Biochemist: The target is a BadM/Rrf2 family transcriptional regulator from Kosmotoga: MLIQKTVRYALRILVKLSIENRALNSKEISLSENLDHGFTLKILYYLKKAGLVRAIRGRKGGYALAKNPEDITITKIFEAIPDVEERLIDCDTSCKFHKECYVKDFWELTNHIIGYTFSNVSIANIINNNFKEKIKFLEGEFHQ

The starting design is a 64-residue minibinder: SRLIRLLRKAINAEDPDDVLFYSLAVIAEIKKNAANGKYFEDEEDLKEIVELQRRLAEKLKAMQ

Predicted structure:
Amino acid sequence: MLIQKTVRYALRILVKLSIENRALNSKEISLSENLDHGFTLKILYYLKKAGLVRAIRGRKGGYALAKNPEDITITKIFEAIPDVEERLIDCDTSCKFHKECYVKDFWELTNHIIGYTFSNVSIANIINNNFKEKIKFLEGEFHQ
Amino acid sequence: SRLIRLLRKAINAEDPDDVLFYSLAVIAEIKKNAANGKYFEDEEDLKEIVELQRRLAEKLKAMQ
């Protein structure tokens, strides 16, 4: 799976925080995104540690973006989450022809395209264009 | 094929946002169909796909 569960929910949390443009506490975030609250706290911990969100103390506190949406790329989300990779699995066992093995080239180039694409796609792109539906296809989820 | 059409759309797009849009569509199409070996059945199609992928990767790299 290209966008693992933790990365997918991190993306949804960041989109929500960007749209609301205010601090939201962890309960507001988990209810709005229909996420387990404990899992939400775990993701917020990673995002805070990576400098993508910041905690705000007080009655109207919670979590807010620490960077502009245009500066938060999909690649930065992958970098914040442990044990995830921004690539599709290499199919070494499917390559049967050494000299003209286009299958190996196919996967190498696929992973280059993934990396270059995700390093240029920001939260701002996802919100301001119809990119949101394209990202959902990558996650394998449908909203109907 | 649909993958070839998407690759060409991404390569030929002039607006950087369209390049990114069609590149995401390319990734989604590969994710959907590559595990079944769909693209590896015809060597000539695979060669064309790989060449188009190389061109797209170079275009995306230049956008950074």

Where do they meet?

Structural biologist: The binder's second and third helices lie along a mostly helical, largely hydrophobic target surface that includes Phe106, Trp107, Ile113, Tyr116, Phe131 and Leu138. Every structure and outcome here is a computed prediction, not a laboratory measurement. Each variant is built on the best design so far, the template, which changes only when a variant improves on it.

Biochemist: If lysine 31 to glutamine goes into the binder, is the complex more or less stable?

Structural biologist: More stable, by prediction, so this becomes the template. In helix 2, Lys31 touches target Leu2 and hydrogen-bonds to the backbone of Leu138. Gln31 bonds to the backbones of target Leu2, Phe137 and Leu138, and reaches Leu88. An amide both donates and accepts hydrogen bonds, which probably suits these loops.

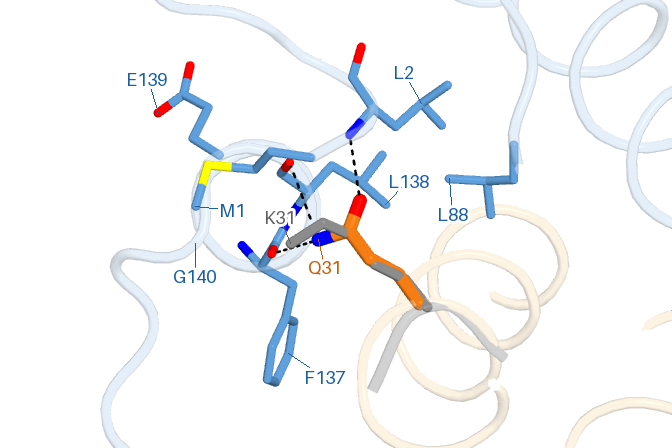
Lysine 31 to glutamine, with the old side chain gray, the new one orange, and target residues including Leu2, Phe137 and Leu138 blue. Here and below, any dashes link polar atoms that lie close in one sampled model; some don't hold up in repeat predictions, and the text doesn't count them.

Biochemist: What would you expect from glutamine 31 to methionine with valine 50 to tyrosine?

Structural biologist: Expect much weaker binding, with no reliable placement of the binder. Methionine cannot reproduce the amide's hydrogen bonds, and tyrosine may crowd target Asp105 and Phe106, where Val50 of helix 3 sits. Either could be responsible.

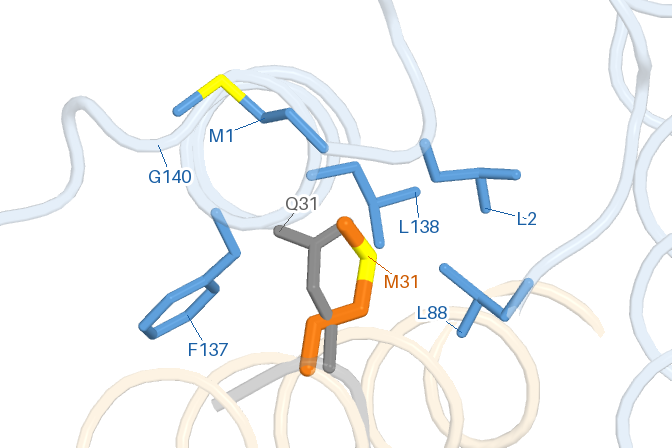
Glutamine 31 to methionine, laid onto the template's pose near target Leu2, Leu88 and Leu138.

Biochemist: Is glutamine 64 to asparagine likely to hurt the interaction?

Structural biologist: No, predicted binding stays about the same. The binder's terminal Gln64 touches target Tyr116 and hydrogen-bonds to Ser119, while the shorter asparagine only grazes Asn120. A bond at a mobile chain end may be worth little.

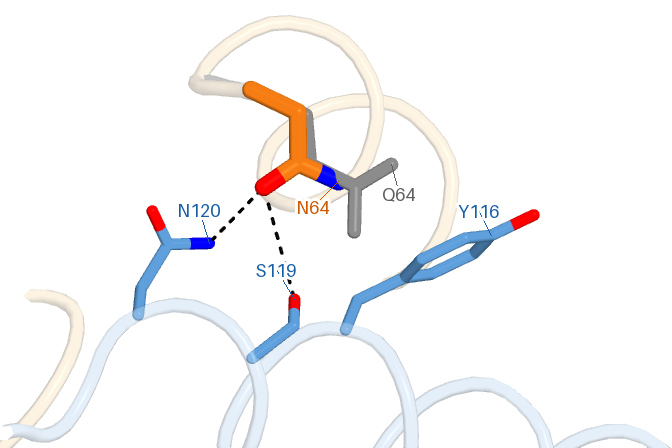
Glutamine 64 to asparagine, with target Tyr116, Ser119 and Asn120.

Biochemist: Tell me whether phenylalanine 21 to tyrosine with glutamine 53 to arginine affects binding.

Structural biologist: It seems to: predicted binding weakens sharply, and the pose becomes uncertain. Binder Phe21 rests against target Asn130, Phe131 and Lys134. In helix 3, Gln53 hydrogen-bonds to target Thr110 and the Phe106 backbone, beside Leu109 and Ile113. A long, charged arginine plausibly fits poorly there, though its effect isn't isolated.

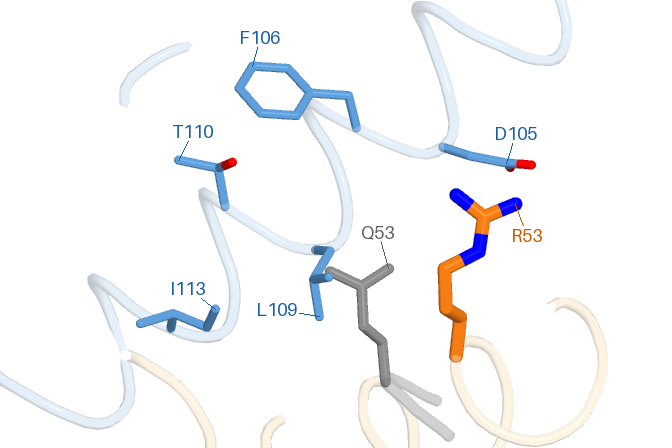
Glutamine 53 to arginine, with target Phe106, Leu109, Thr110 and Ile113.

Biochemist: Is it true that phenylalanine 21 to glutamate leaves binding unaffected?

Structural biologist: Yes, essentially, in the prediction. Glu21 loses target Asn130 but still meets Phe131 and Lys134, while binder Gln31 loses its bond to target Phe137. This helix 2 position apparently needs no aromatic ring.

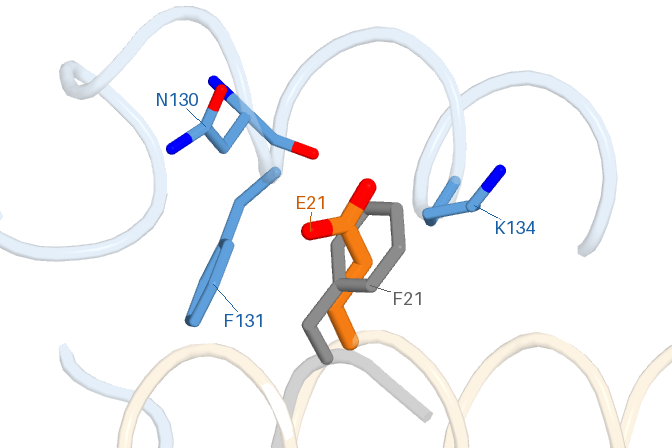
Phenylalanine 21 to glutamate, with target Asn130, Phe131 and Lys134.

Biochemist: With leucine 24 to phenylalanine, is the complex more or less stable?

Structural biologist: Less stable, as modelled. Leu24 of helix 2 nestles among target Thr117, Phe118, Phe131 and Ile135. The ring adds target Ile74, Val121 and Leu138 but gives up Lys134, and binder Gln31 loses its bond to target Phe137. Wider contact need not mean better fit: the bulk may strain the packing.

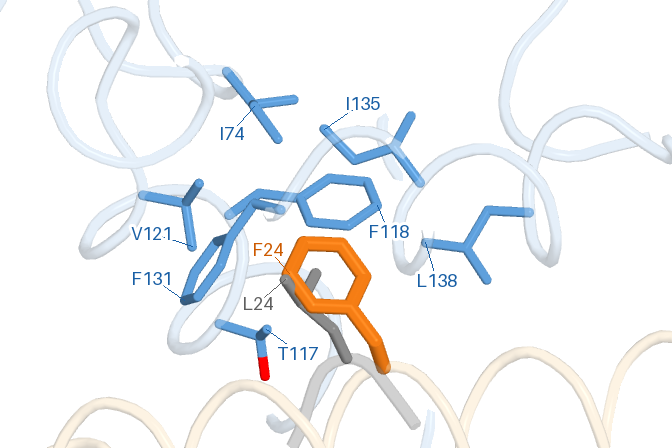
Leucine 24 to phenylalanine, with target Ile74, Phe118, Phe131 and Ile135.

Biochemist: What would you expect from aspartate 17 to phenylalanine, phenylalanine 40 to leucine and leucine 60 to lysine?

Structural biologist: Expect far weaker binding, without a dependable pose. Binder Asp17 only brushes the target, but Phe40, in a loop, lies against target Val103, Phe106 and Trp107, and binder Leu60 covers target Ile113 and Tyr116. Putting charge on that hydrophobic patch is one possible cause.

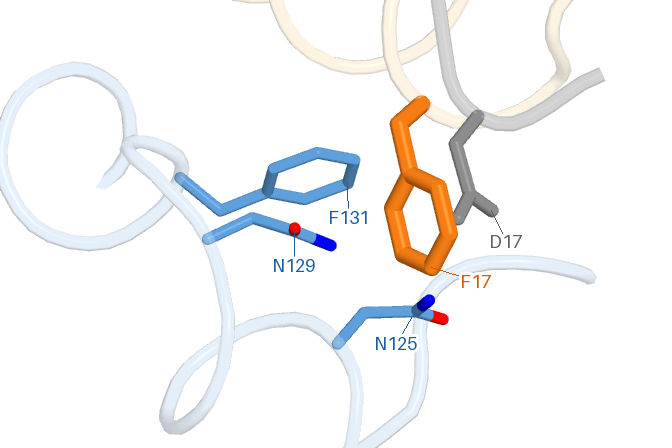
Aspartate 17 to phenylalanine, laid onto the template's pose near target Asn125, Asn129 and Phe131.

Biochemist: Are phenylalanine 21 to valine, glutamate 43 to proline and alanine 57 to glutamate likely to hurt?

Structural biologist: No, together they are predicted to help, and all three enter the template. In helix 3, Ala57 touches only target Tyr116; Glu57 adds Leu109 and a hydrogen bond to His112. Val21 keeps target Phe131 and Lys134, while Pro43 replaces a residue that scarcely meets the target. Binder Asp18 gains a salt bridge to target Lys134, though helix 2 sheds some packing. The new polar pairings may explain the gain, but no substitution earns sole credit.

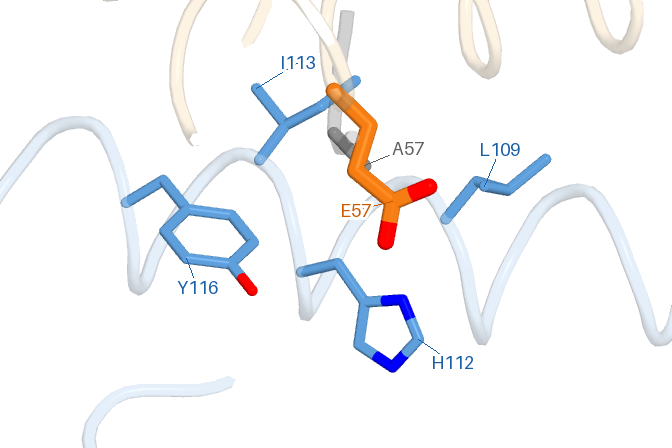
Alanine 57 to glutamate, with target Leu109, His112 and Tyr116.

Biochemist: Tell me whether alanine 28 to glycine, phenylalanine 40 to methionine and leucine 46 to tyrosine affect binding.

Structural biologist: They don't appear to, computationally. Gly28 loses target Glu141, and Met40 makes no lasting contact. Tyr46 meets target Tyr102, Val103 and Phe106 as leucine does, and binder Val50 gains target Leu109. The losses are presumably minor or offset.

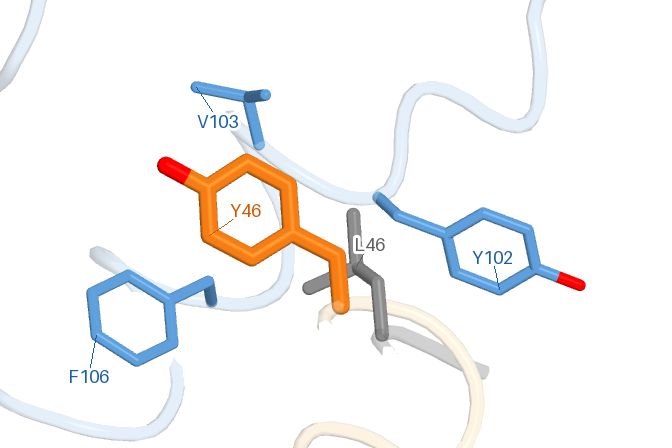
Leucine 46 to tyrosine, with target Tyr102, Val103 and Phe106.

Biochemist: Is it true that alanine 25 to tyrosine with alanine 28 to phenylalanine leaves binding unaffected?

Structural biologist: No, predicted binding rises, and both join the template. These helix 2 alanines touch only target Leu138 and Glu141, respectively. Tyr25 spreads over target Lys134, Ile135, Phe137 and Leu138, hydrogen-bonding to the Lys134 backbone. Phe28 reaches target Leu2, Ile3, Leu138, Glu141 and Phe142. Together the rings probably bury hydrophobic surface that methyl groups leave uncovered.

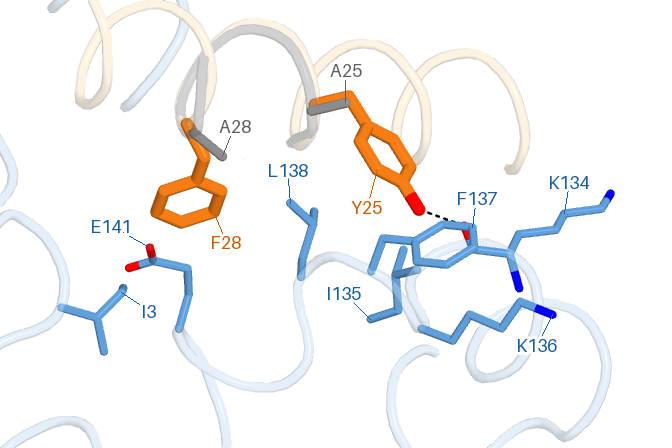
Alanine 25 to tyrosine and alanine 28 to phenylalanine, with target Ile3, Lys134, Leu138 and Glu141.

Biochemist: With leucine 3 to alanine, phenylalanine 40 to leucine and lysine 47 to phenylalanine, is the complex more or less stable?

Structural biologist: About equally stable, by prediction. Binder Leu3, in helix 1, has little contact to lose, and Phe47 meets target Tyr102 as lysine does. Leu40 retains only target Val103, dropping Phe97, Phe106 and Trp107, which again suggests that the loop's ring is dispensable.

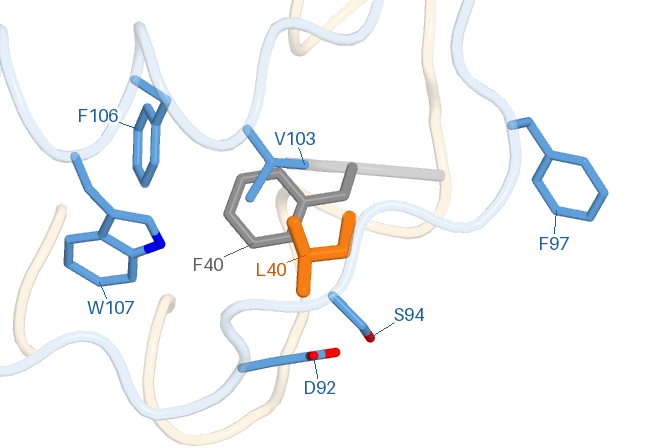
Phenylalanine 40 to leucine, with target Phe97, Val103, Phe106 and Trp107.

Biochemist: What would you expect from tyrosine 39 to tryptophan?

Structural biologist: Expect roughly unchanged binding. This loop residue keeps target Phe106 and gains Trp107, but binder Tyr25, Ala34 and Phe40 each lose some packing, perhaps cancelling the benefit.

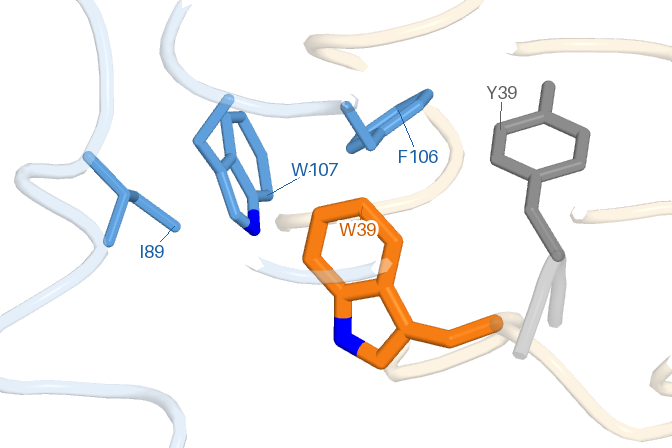
Tyrosine 39 to tryptophan, with target Ile89, Phe106 and Trp107.

Biochemist: Is glutamate 57 to aspartate with lysine 61 to glutamine likely to hurt?

Structural biologist: No, the modelled interaction stays about the same. Both positions still touch target Tyr116, but the shorter Asp57 no longer reaches target His112. That hydrogen bond therefore seems inessential, a caution against crediting it with the earlier gain.

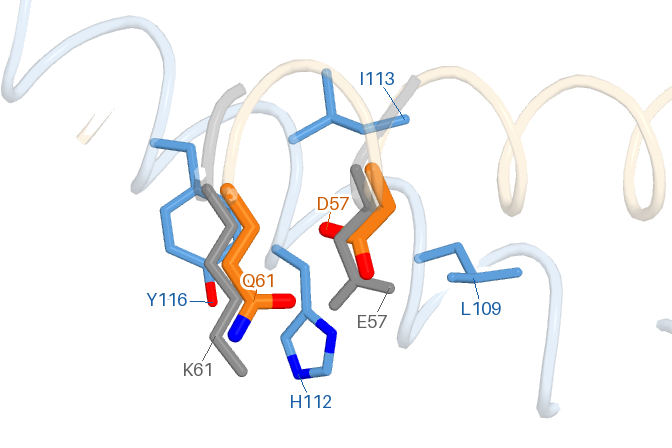
Glutamate 57 to aspartate and lysine 61 to glutamine, with target Leu109, His112 and Tyr116.

Biochemist: Tell me whether aspartate 17 to arginine, tyrosine 39 to glutamate and methionine 63 to alanine affect binding.

Structural biologist: They seem to: predicted binding falls steeply, and no trustworthy pose emerges. In the template, Asp17 touches target Phe131, Tyr39 leans on target Phe106, and Met63 skims target Asn120. Glutamate may suit its aromatic neighbour poorly, or arginine may repel nearby target Lys134; the contacts cannot settle it.

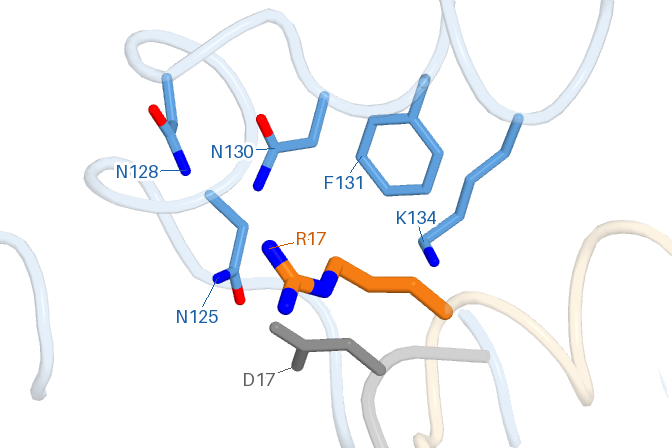
Aspartate 17 to arginine, with target Asn125, Phe131 and Lys134.

Biochemist: Is it true that leucine 20 to tyrosine, leucine 24 to tyrosine and glutamine 53 to histidine leave binding unaffected?

Structural biologist: No, predicted binding drops greatly. Tyr20 trades target Phe131 for Thr117. Tyr24 reaches target Ile74, as phenylalanine does, but loses Thr117, Val121 and Phe142, and binder Phe28 loses target Glu141 and Phe142. His53 keeps the hydrogen bond to target Thr110 but not to the Phe106 backbone. Crowding along helix 2 and the missing bond may both contribute.

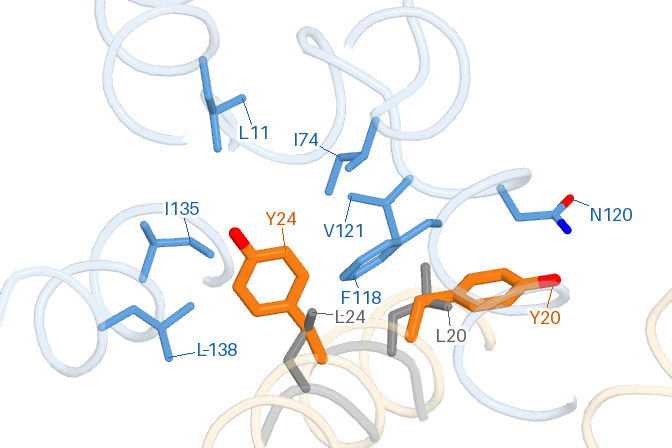
Leucine 20 to tyrosine and leucine 24 to tyrosine, with target Ile74, Phe118, Val121 and Ile135.

Biochemist: With leucine 60 to valine, is the complex more or less stable?

Structural biologist: About equally stable, as computed. Val60 loses target Ile113 but keeps Tyr116, so a smaller hydrophobic side chain seems sufficient near the end of helix 3.

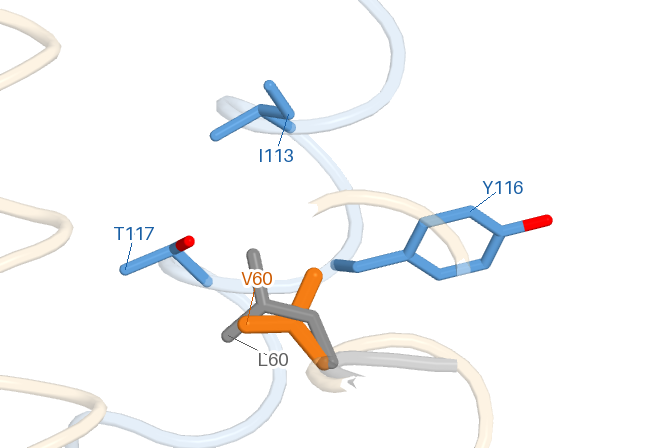
Leucine 60 to valine, with target Ile113, Tyr116 and Thr117.

Biochemist: Which design comes out best overall?

Structural biologist: The template carrying Val21, Tyr25, Phe28, Gln31, Pro43 and Glu57, which is predicted to bind far better than the start, with a confidently modelled interface: SRLIRLLRKAINAEDPDDVLVYSLYVIFEIQKNAANGKYFEDPEDLKEIVELQRRLEEKLKAMQ

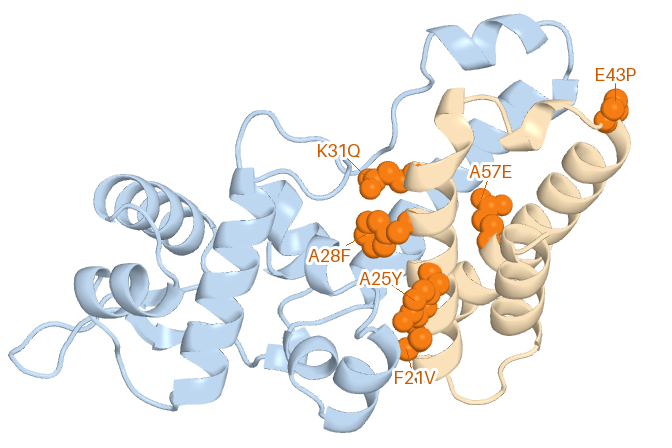
The whole final complex, with the target pale blue, the binder pale orange and side chains that differ from the start as orange spheres.

Biochemist: So what does this target want from a binder?

Structural biologist: The predictions favor hydrophobic packing sized to each site. On binder helix 2, that means leucine at 24, facing target Phe118 and Phe131, and the aromatic pair at 25 and 28 around target Leu138. They also favor glutamines that hydrogen-bond to target backbone, at 31 and probably at 53, though the latter never changes alone. Binder Ile27 and Ile30 contact the helix bearing target Phe106 and Ile113, but remain untested. Binder positions 21, 40, 46, 47, 57, 61 and 64 have some latitude, while 39 accepts another aromatic and 60 a smaller hydrophobic residue.

The predictions disfavor aromatic rings at binder position 24. With less certainty, because these substitutions come in combinations, they also argue against replacing Asp17 or either of those glutamines, adding bulk at 20 or 50, and putting charge at 39 or 60.